# Tuning a nanobody against a Spirosoma Dabb family protein

The target is a Dabb family protein from Spirosoma, possibly just one domain of it. The site spans a helical stretch, a neighbouring strand and nearby loop residues.

Target sequence: MFVHTVFFWLHHPESQDDHTALRAGLETLKAVTEITTVYIGTPAETRRPVIDHSYDFALTLVFADQAAHDVYQTHPVHLAFVDKCAHLWQRVQIYDAVS

The binder is a 126-residue nanobody, numbered sequentially along its chain, as is the target.

Starting sequence: EVQLVESGGGLVQPGGSLRLSCAASGRTDIIRGMAWFRQAPGQEREFVAGIRIALGKTLYADSVRGRFTNSRDNSKNTLYLQMNSLRAEDTAVYYCAAENFPYNRDEFREEDVDYWGQGTLVTVSS

Co-folded model of the target and the binder:
């Protein structure tokens, strides 16, 4: 199992239009059949010092293996999402895990 | 897979000009950013100039702003670096870099690069 977790920081974090637009873009990724599970979230209300709540969106994608993940990375749906939405974020951080 | 080939390096006097080219081939449809990095002897590799393809945004290191111009020919998948008013401190191996994803809006980081060229040497000496 390959778990691809992505954290997004918006360029304009106070913009509700930008929040809505990025959320809509992330929802389009559900069309990629290589993804077994999609979670789209925002920071929880937890506040212990070890918890980083500075991001605006969290995306978790579960794949059967790394080969399925690699197909996603070049998939037309993913490329279109990047082209449409990349102007919305300041930066992205990725963590990949295997099980 | 993406391959990057740099050309145009050479020896030039201070105040001179050079134009570097980087030709991309292979799966160029997955590229979302292209940049130049450089490495002087004994130094860490550093960002010079880059372009965010979808945004059309060009970024420059402070040390080259106003002297270097980055541009891209979409039809040929070629990145250019016009280097004017060259100085001795511009001496380095210049590397073409490509990113498949725009990880950071306002900077290109070495650790985010997916593909590197072999480099082309630029020597600025009197």
């Amino acid at each position: 199992m390959f778990v691809h977790t992505v954290f997004f920081w918006l360029h304009h974090p106070e913009s509700q239009d930008d929040h809505t637009a990025l959320r809509a873009g992330l929802e389009t990724l559900k069309a990629v059949t290589e993804i077994t599970t999609v979670y789209i979230g925002t920071p929880a209300e937890t506040r212990r010092p070890v918890i980083d709540h500075s991001y605006d969106f969290a995306l978790t994608l579960v794949f059967a293996d790394q080969a399925a993940h690699d197909v996603y990375q070049t998939h037309p749906v993913h490329l279109a999402f990047v082209d449409k939405c990349a102007h919305l974020w300041q930066r992205v951080q990725i963590y990949d895990a295997v099980s | 897979e993406v391959q990057l080939v740099e050309s145009g390096g050479g020896l030039v006097q201070p105040g001179g000009s050079l134009r570097l080219s980087c030709a991309a081939s292979g799966r160029t449809d997955i590229i979302r950013g292209m940049a130049w990095f450089r490495q002087a002897p004994g130094q860490e590799r550093e960002f010079v100039a880059g372009i965010r393809i979808a945004l059309g945004k060009t970024l420059y290191a402070d040390s080259v702003r106003g002297r270097f111009t980055n541009s891209r020919d979409n039809s040929k998948n070629t990145l250019y670096l016009q280097m004017n008013s060259l100085r001795a401190e511009d001496t380095a191996v210049y590397y073409c870099a490509a990113e498949n994803f725009p990880y950071n809006r306002d900077e290109f980081r070495e650790e985010d690069v997916d593909y590197w060229g072999q480099g082309t040497l630029v020597t600025v000496s009197s």

All structures and binding effects here are predicted from computer models, not measured. Each trial makes one replacement in the template, meaning the best design so far.

## 1. F101G

Does F101G, in CDR3, impair predicted binding?

Result: Yes, severely. The binder's F101 rests against target H78, V82, W89 and V92, whereas the glycine variant cannot be placed reliably. Removing the ring probably takes away a hydrophobic anchor.

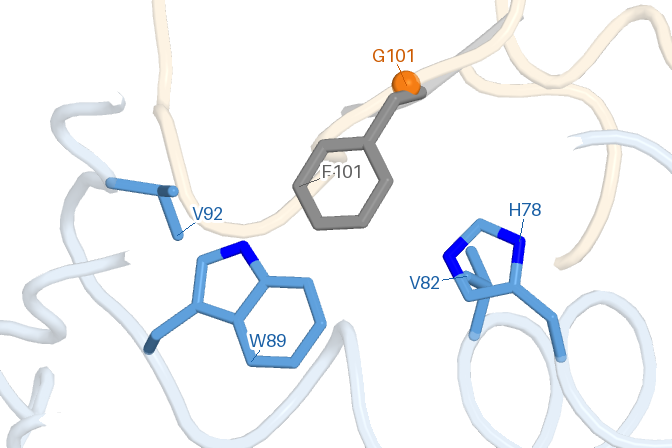
F101G laid onto the template's pose, with the old side chain gray, the new residue orange, and target H78, V82, W89 and V92 blue. These views use one predicted model apiece and draw its polar contacts as dashes; only those that persist from model to model count as bonds in the text.

## 2. D106R

Is D106R, in CDR3, neutral for predicted binding?

Result: No, it is strongly detrimental. The binder's aspartate hydrogen-bonds to target Q90, while arginine only grazes Q90 and H11. Binder N104 gains contact with target R91, but a long, positive side chain seems a poor substitute for the short acid.

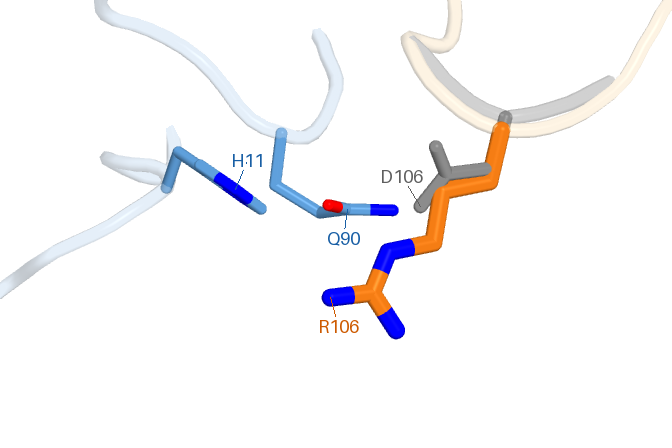
D106R beside target H11 and Q90.

## 3. D29V

True or false: D29V, in CDR1, changes predicted binding very little.

Result: False; it deteriorates sharply. The binder's D29 only brushes target L79, and valine makes no consistent contact. Nearby, binder I30 loses target T74 and binder R32 loses target L79, suggesting that aspartate helps hold the loop in shape.

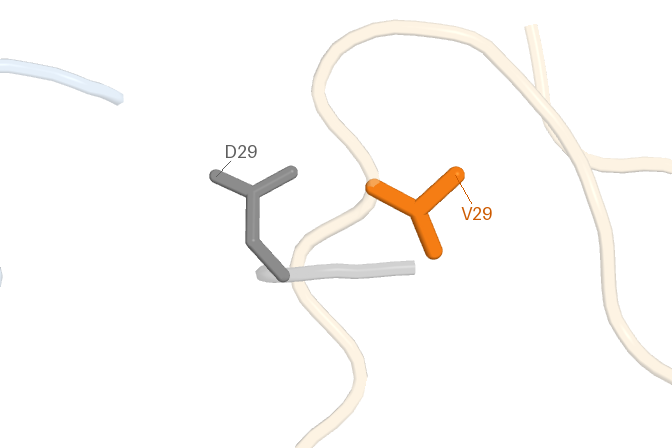
D29V with the old binder laid onto the new pose, and no target residue close enough to draw.

## 4. R105T

Is R105T, in CDR3, deleterious to predicted binding?

Result: No, it is advantageous. The binder's arginine lies against target H11 and Q90, hydrogen-bonding to H11 and the H87 backbone. Threonine keeps the H11 bond and the backbone-to-backbone bond with Q90, but trades the H87 bond for bonds to the W89 and Q90 backbone.

Binder A54, L55 and N104 also gain contact with target D83, A86 and R91, respectively. The compact side chain may let the binder settle closer. R105T enters the template.

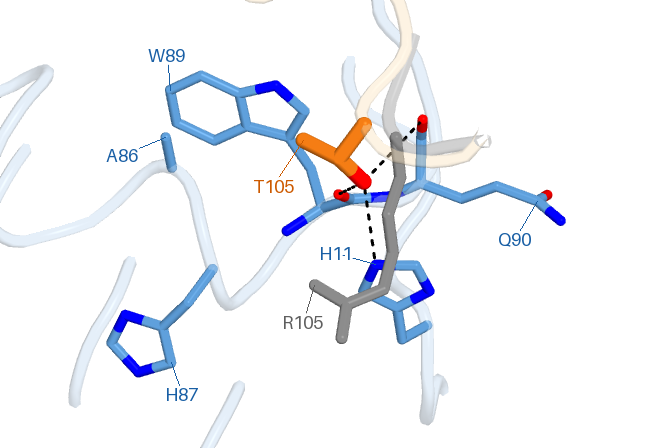
R105T among target H11, A86, H87, W89 and Q90.

## 5. D106N

Does D106N impair predicted binding?

Result: Yes. Asparagine is about the size of the binder's aspartate, yet it loses the hydrogen bond to target Q90 and only skims Q90 and H11. The charged carboxylate is probably the better hydrogen-bond acceptor here.

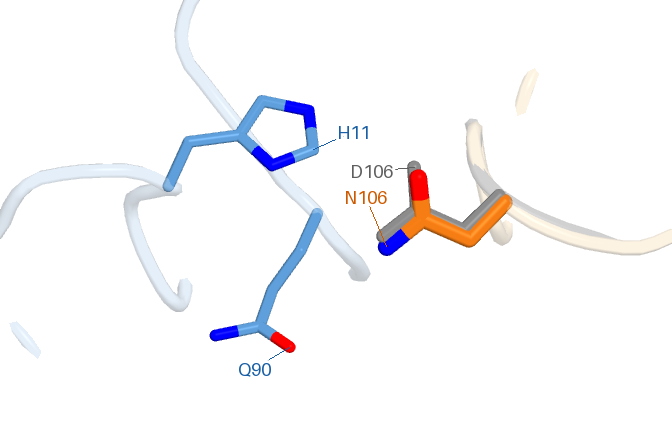
D106N beside target H11 and Q90.

## 6. T105L

Is T105L a neutral change for predicted binding?

Result: No, it is highly detrimental. Leucine leans on target H11 and H87 and keeps the backbone pairing with Q90, but cannot make threonine's side-chain hydrogen bonds. Binder L55 also loses target A86. Nonpolar contact apparently cannot replace the hydroxyl.

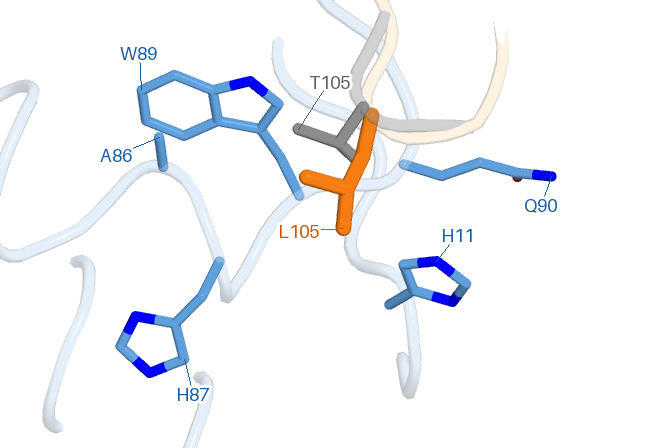
T105L among target H11, A86, H87, W89 and Q90.

## 7. T105K

True or false: T105K leaves predicted binding close to the template's.

Result: False; it falls steeply. Much like the original arginine, lysine lies along target H11 and Q90, bonds to the H87 backbone and pairs with the Q90 backbone. Threonine's side-chain bonds disappear, as does binder L55's contact with target A86. A donor at the end of a long chain seems misplaced.

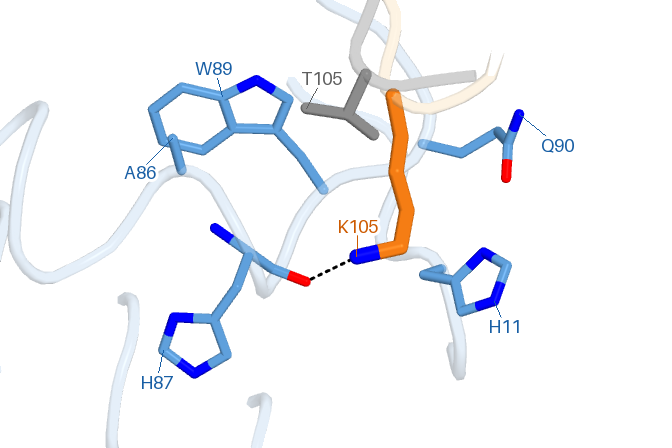
T105K among target H11, A86, H87, W89 and Q90.

## 8. L55F

Is L55F, in CDR2, deleterious to predicted binding?

Result: No, it is beneficial. Leucine and phenylalanine both sit against target A86 and H87, so the contacts alone do not explain the gain. The broad, flat ring may cover this patch more fully. The template now carries L55F and R105T.

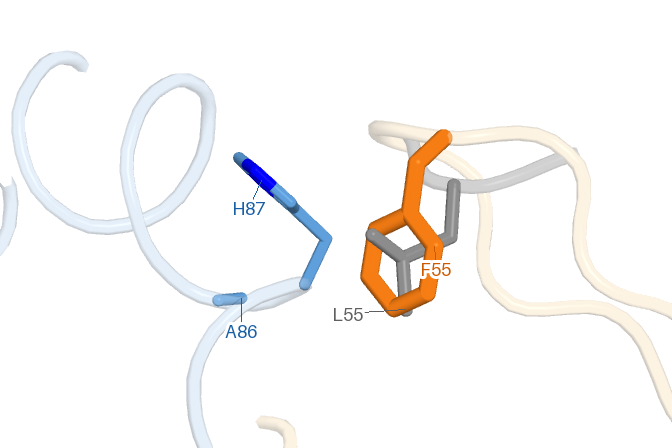
L55F against target A86 and H87.

## 9. T105P

Does T105P impair predicted binding?

Result: Yes, greatly. Proline touches target W89 and Q90, but with neither a hydroxyl nor a backbone NH it keeps none of threonine's hydrogen bonds. Binder D106 shifts its bond from target Q90 to H11, while binder Y103 and N104 lose side-chain contact with target V92 and R91. The rigid ring probably disturbs the loop's fit along the strand.

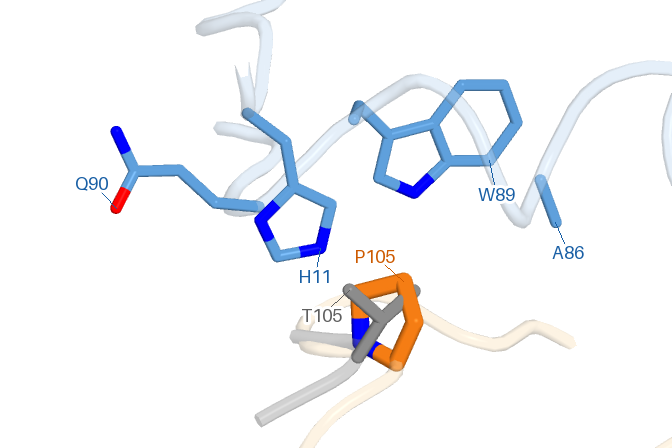
T105P among target H11, A86, W89 and Q90.

## 10. T105M

Is T105M neutral as far as predicted binding goes?

Result: No, it is very unfavorable. Methionine reaches target A86 and retains the backbone pairing with Q90, and binder F55 gains target D83. However, threonine's side-chain bonds vanish, along with binder D106's bond to target Q90. Again, lost polar interactions seem to outweigh new packing.

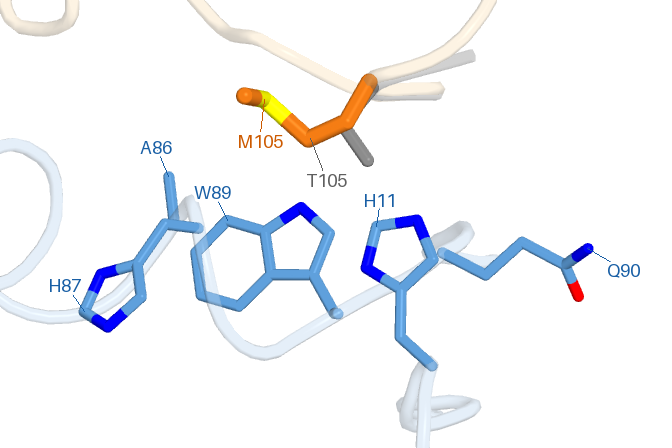
T105M among target H11, A86, H87, W89 and Q90.

## 11. F101H

True or false: F101H has little effect on predicted binding.

Result: False; it worsens greatly. The template's F101 nestles against target H78, V82 and W89, but histidine only grazes H78, and the binder shifts position. A smaller, more polar ring appears inadequate for this largely hydrophobic patch.

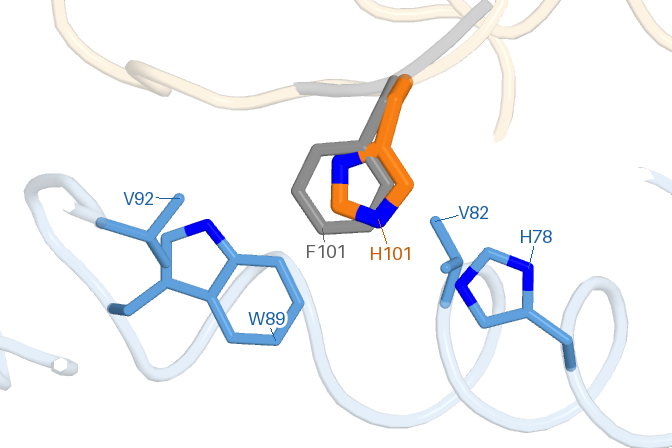
F101H near target H78, V82, W89 and V92.

## 12. Y103S

Is Y103S, in CDR3, deleterious to predicted binding?

Result: Yes, strongly. The binder's tyrosine pairs backbone to backbone with target V92 and covers V92 and I94. Serine could in principle make the same backbone bond, yet no dependable binding arrangement emerges. The ring's packing probably secures that pairing.

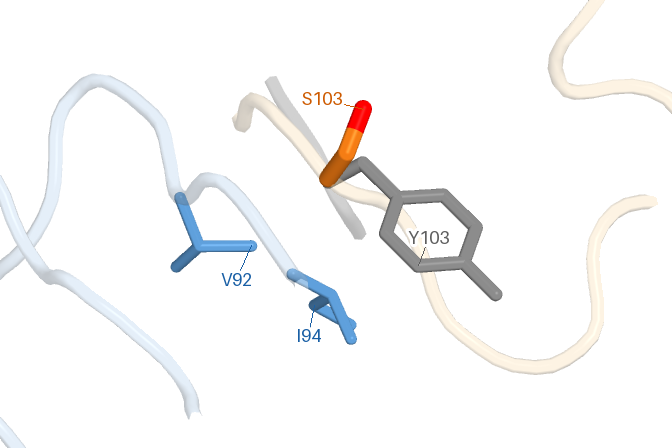
Y103S laid onto the template's pose, beside target V92 and I94.

## 13. T105L

Does T105L impair predicted binding now that the template carries F55?

Result: Yes, again by a wide margin. Leucine contacts only target H87. Threonine's hydrogen bonds all disappear, this time including the backbone pairing with target Q90, and binder D106 loses its Q90 bond too. Leucine seems no better suited to this polar spot than before.

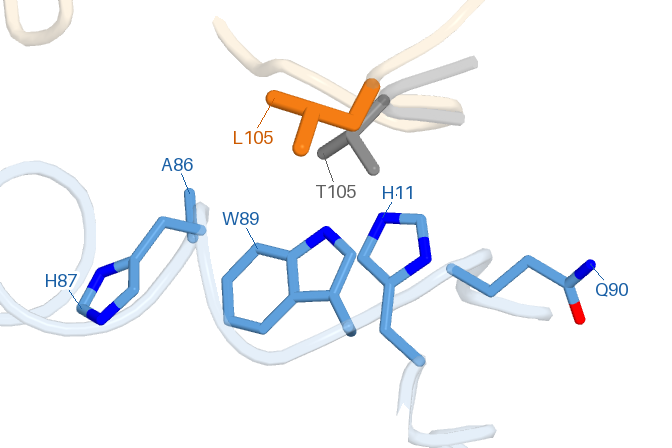
T105L among target H11, A86, H87, W89 and Q90.

## 14. D106S

Is D106S a neutral change for predicted binding?

Result: No, it is detrimental. Serine gives up aspartate's hydrogen bond to target Q90 and merely brushes Q90 and H11. As with asparagine, a small polar group seems unable to stand in for the carboxylate.

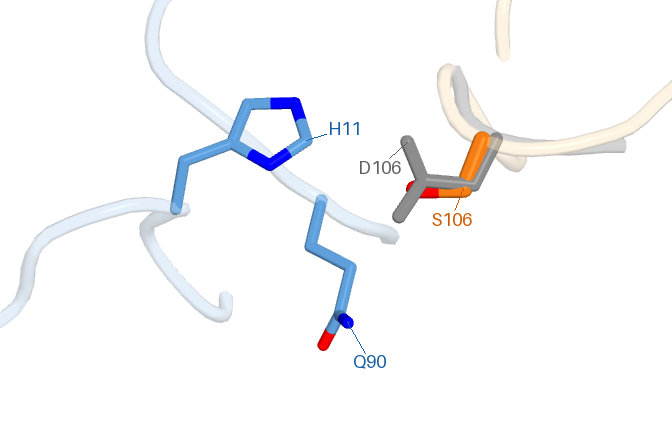
D106S beside target H11 and Q90.

## 15. T105N

True or false: T105N changes predicted binding very little.

Result: False; it drops sharply. Asparagine still bonds to the target's W89 backbone and pairs with the Q90 backbone, but loses threonine's side-chain bonds to H11 and Q90 and its packing against W89. Binder F55 also loses target A86. Threonine's shape seems to matter as well as its polarity.

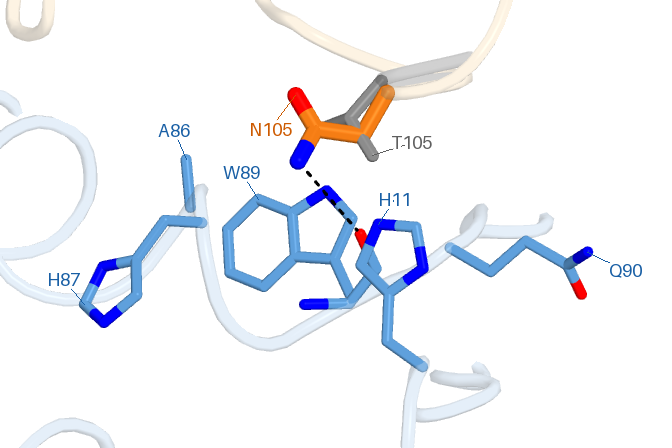
T105N among target H11, A86, H87, W89 and Q90.

## 16. R32N

Is R32N, in CDR1, deleterious to predicted binding?

Result: Yes, severely. The binder's arginine stretches across target L79, V82 and D83, forming a salt bridge with D83. Asparagine only skims V82, probably lacking both the reach and the charge this helix face calls for.

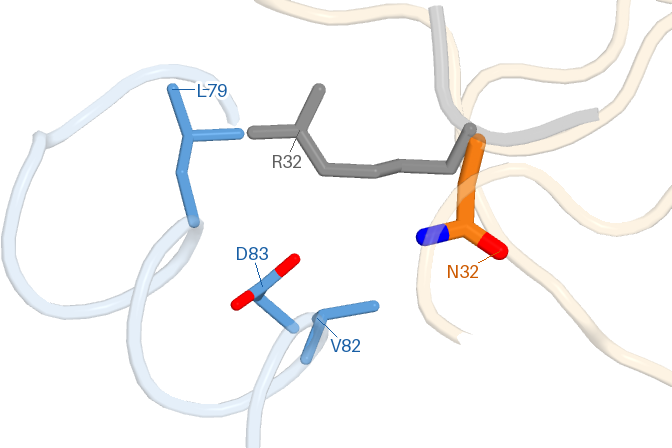
R32N near target L79, V82 and D83.

## What this target wants

The best design overall carries R105T and L55F and is predicted to bind better than the start, with a confidently modelled interface.

Final sequence: EVQLVESGGGLVQPGGSLRLSCAASGRTDIIRGMAWFRQAPGQEREFVAGIRIAFGKTLYADSVRGRFTNSRDNSKNTLYLQMNSLRAEDTAVYYCAAENFPYNTDEFREEDVDYWGQGTLVTVSS

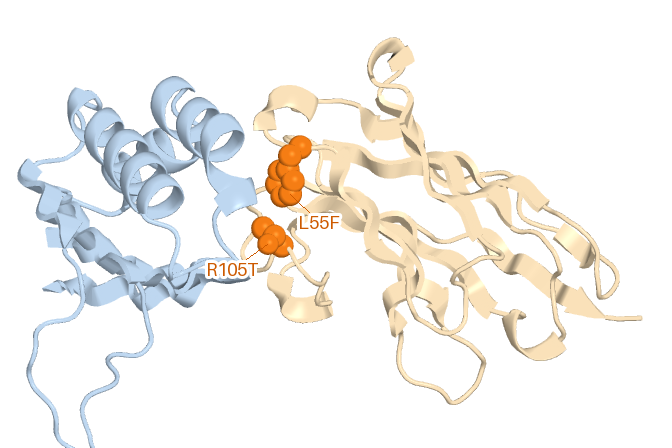
The final complex, with the target pale blue, the binder pale orange and the replaced side chains as orange spheres.

In CDR3, the predictions favor large aromatic side chains at binder positions 101 and 103: phenylalanine against target H78, V82 and W89, and tyrosine over target V92 and I94. At binder 105 they favor threonine, whose compact hydroxyl-bearing side chain meets target H11 and the W89 and Q90 backbone. At binder 106 they favor aspartate, bonded to target Q90.

Along the target's helical stretch, they favor phenylalanine at binder 55, against A86 and H87, and arginine at binder 32, paired with D83. Binder D29 is worth keeping despite its minimal contact.

The predictions argue against shrinking binder 32, 101 or 103, removing the acid at 29 or 106, and putting long, purely nonpolar or amide side chains, or proline, at 105.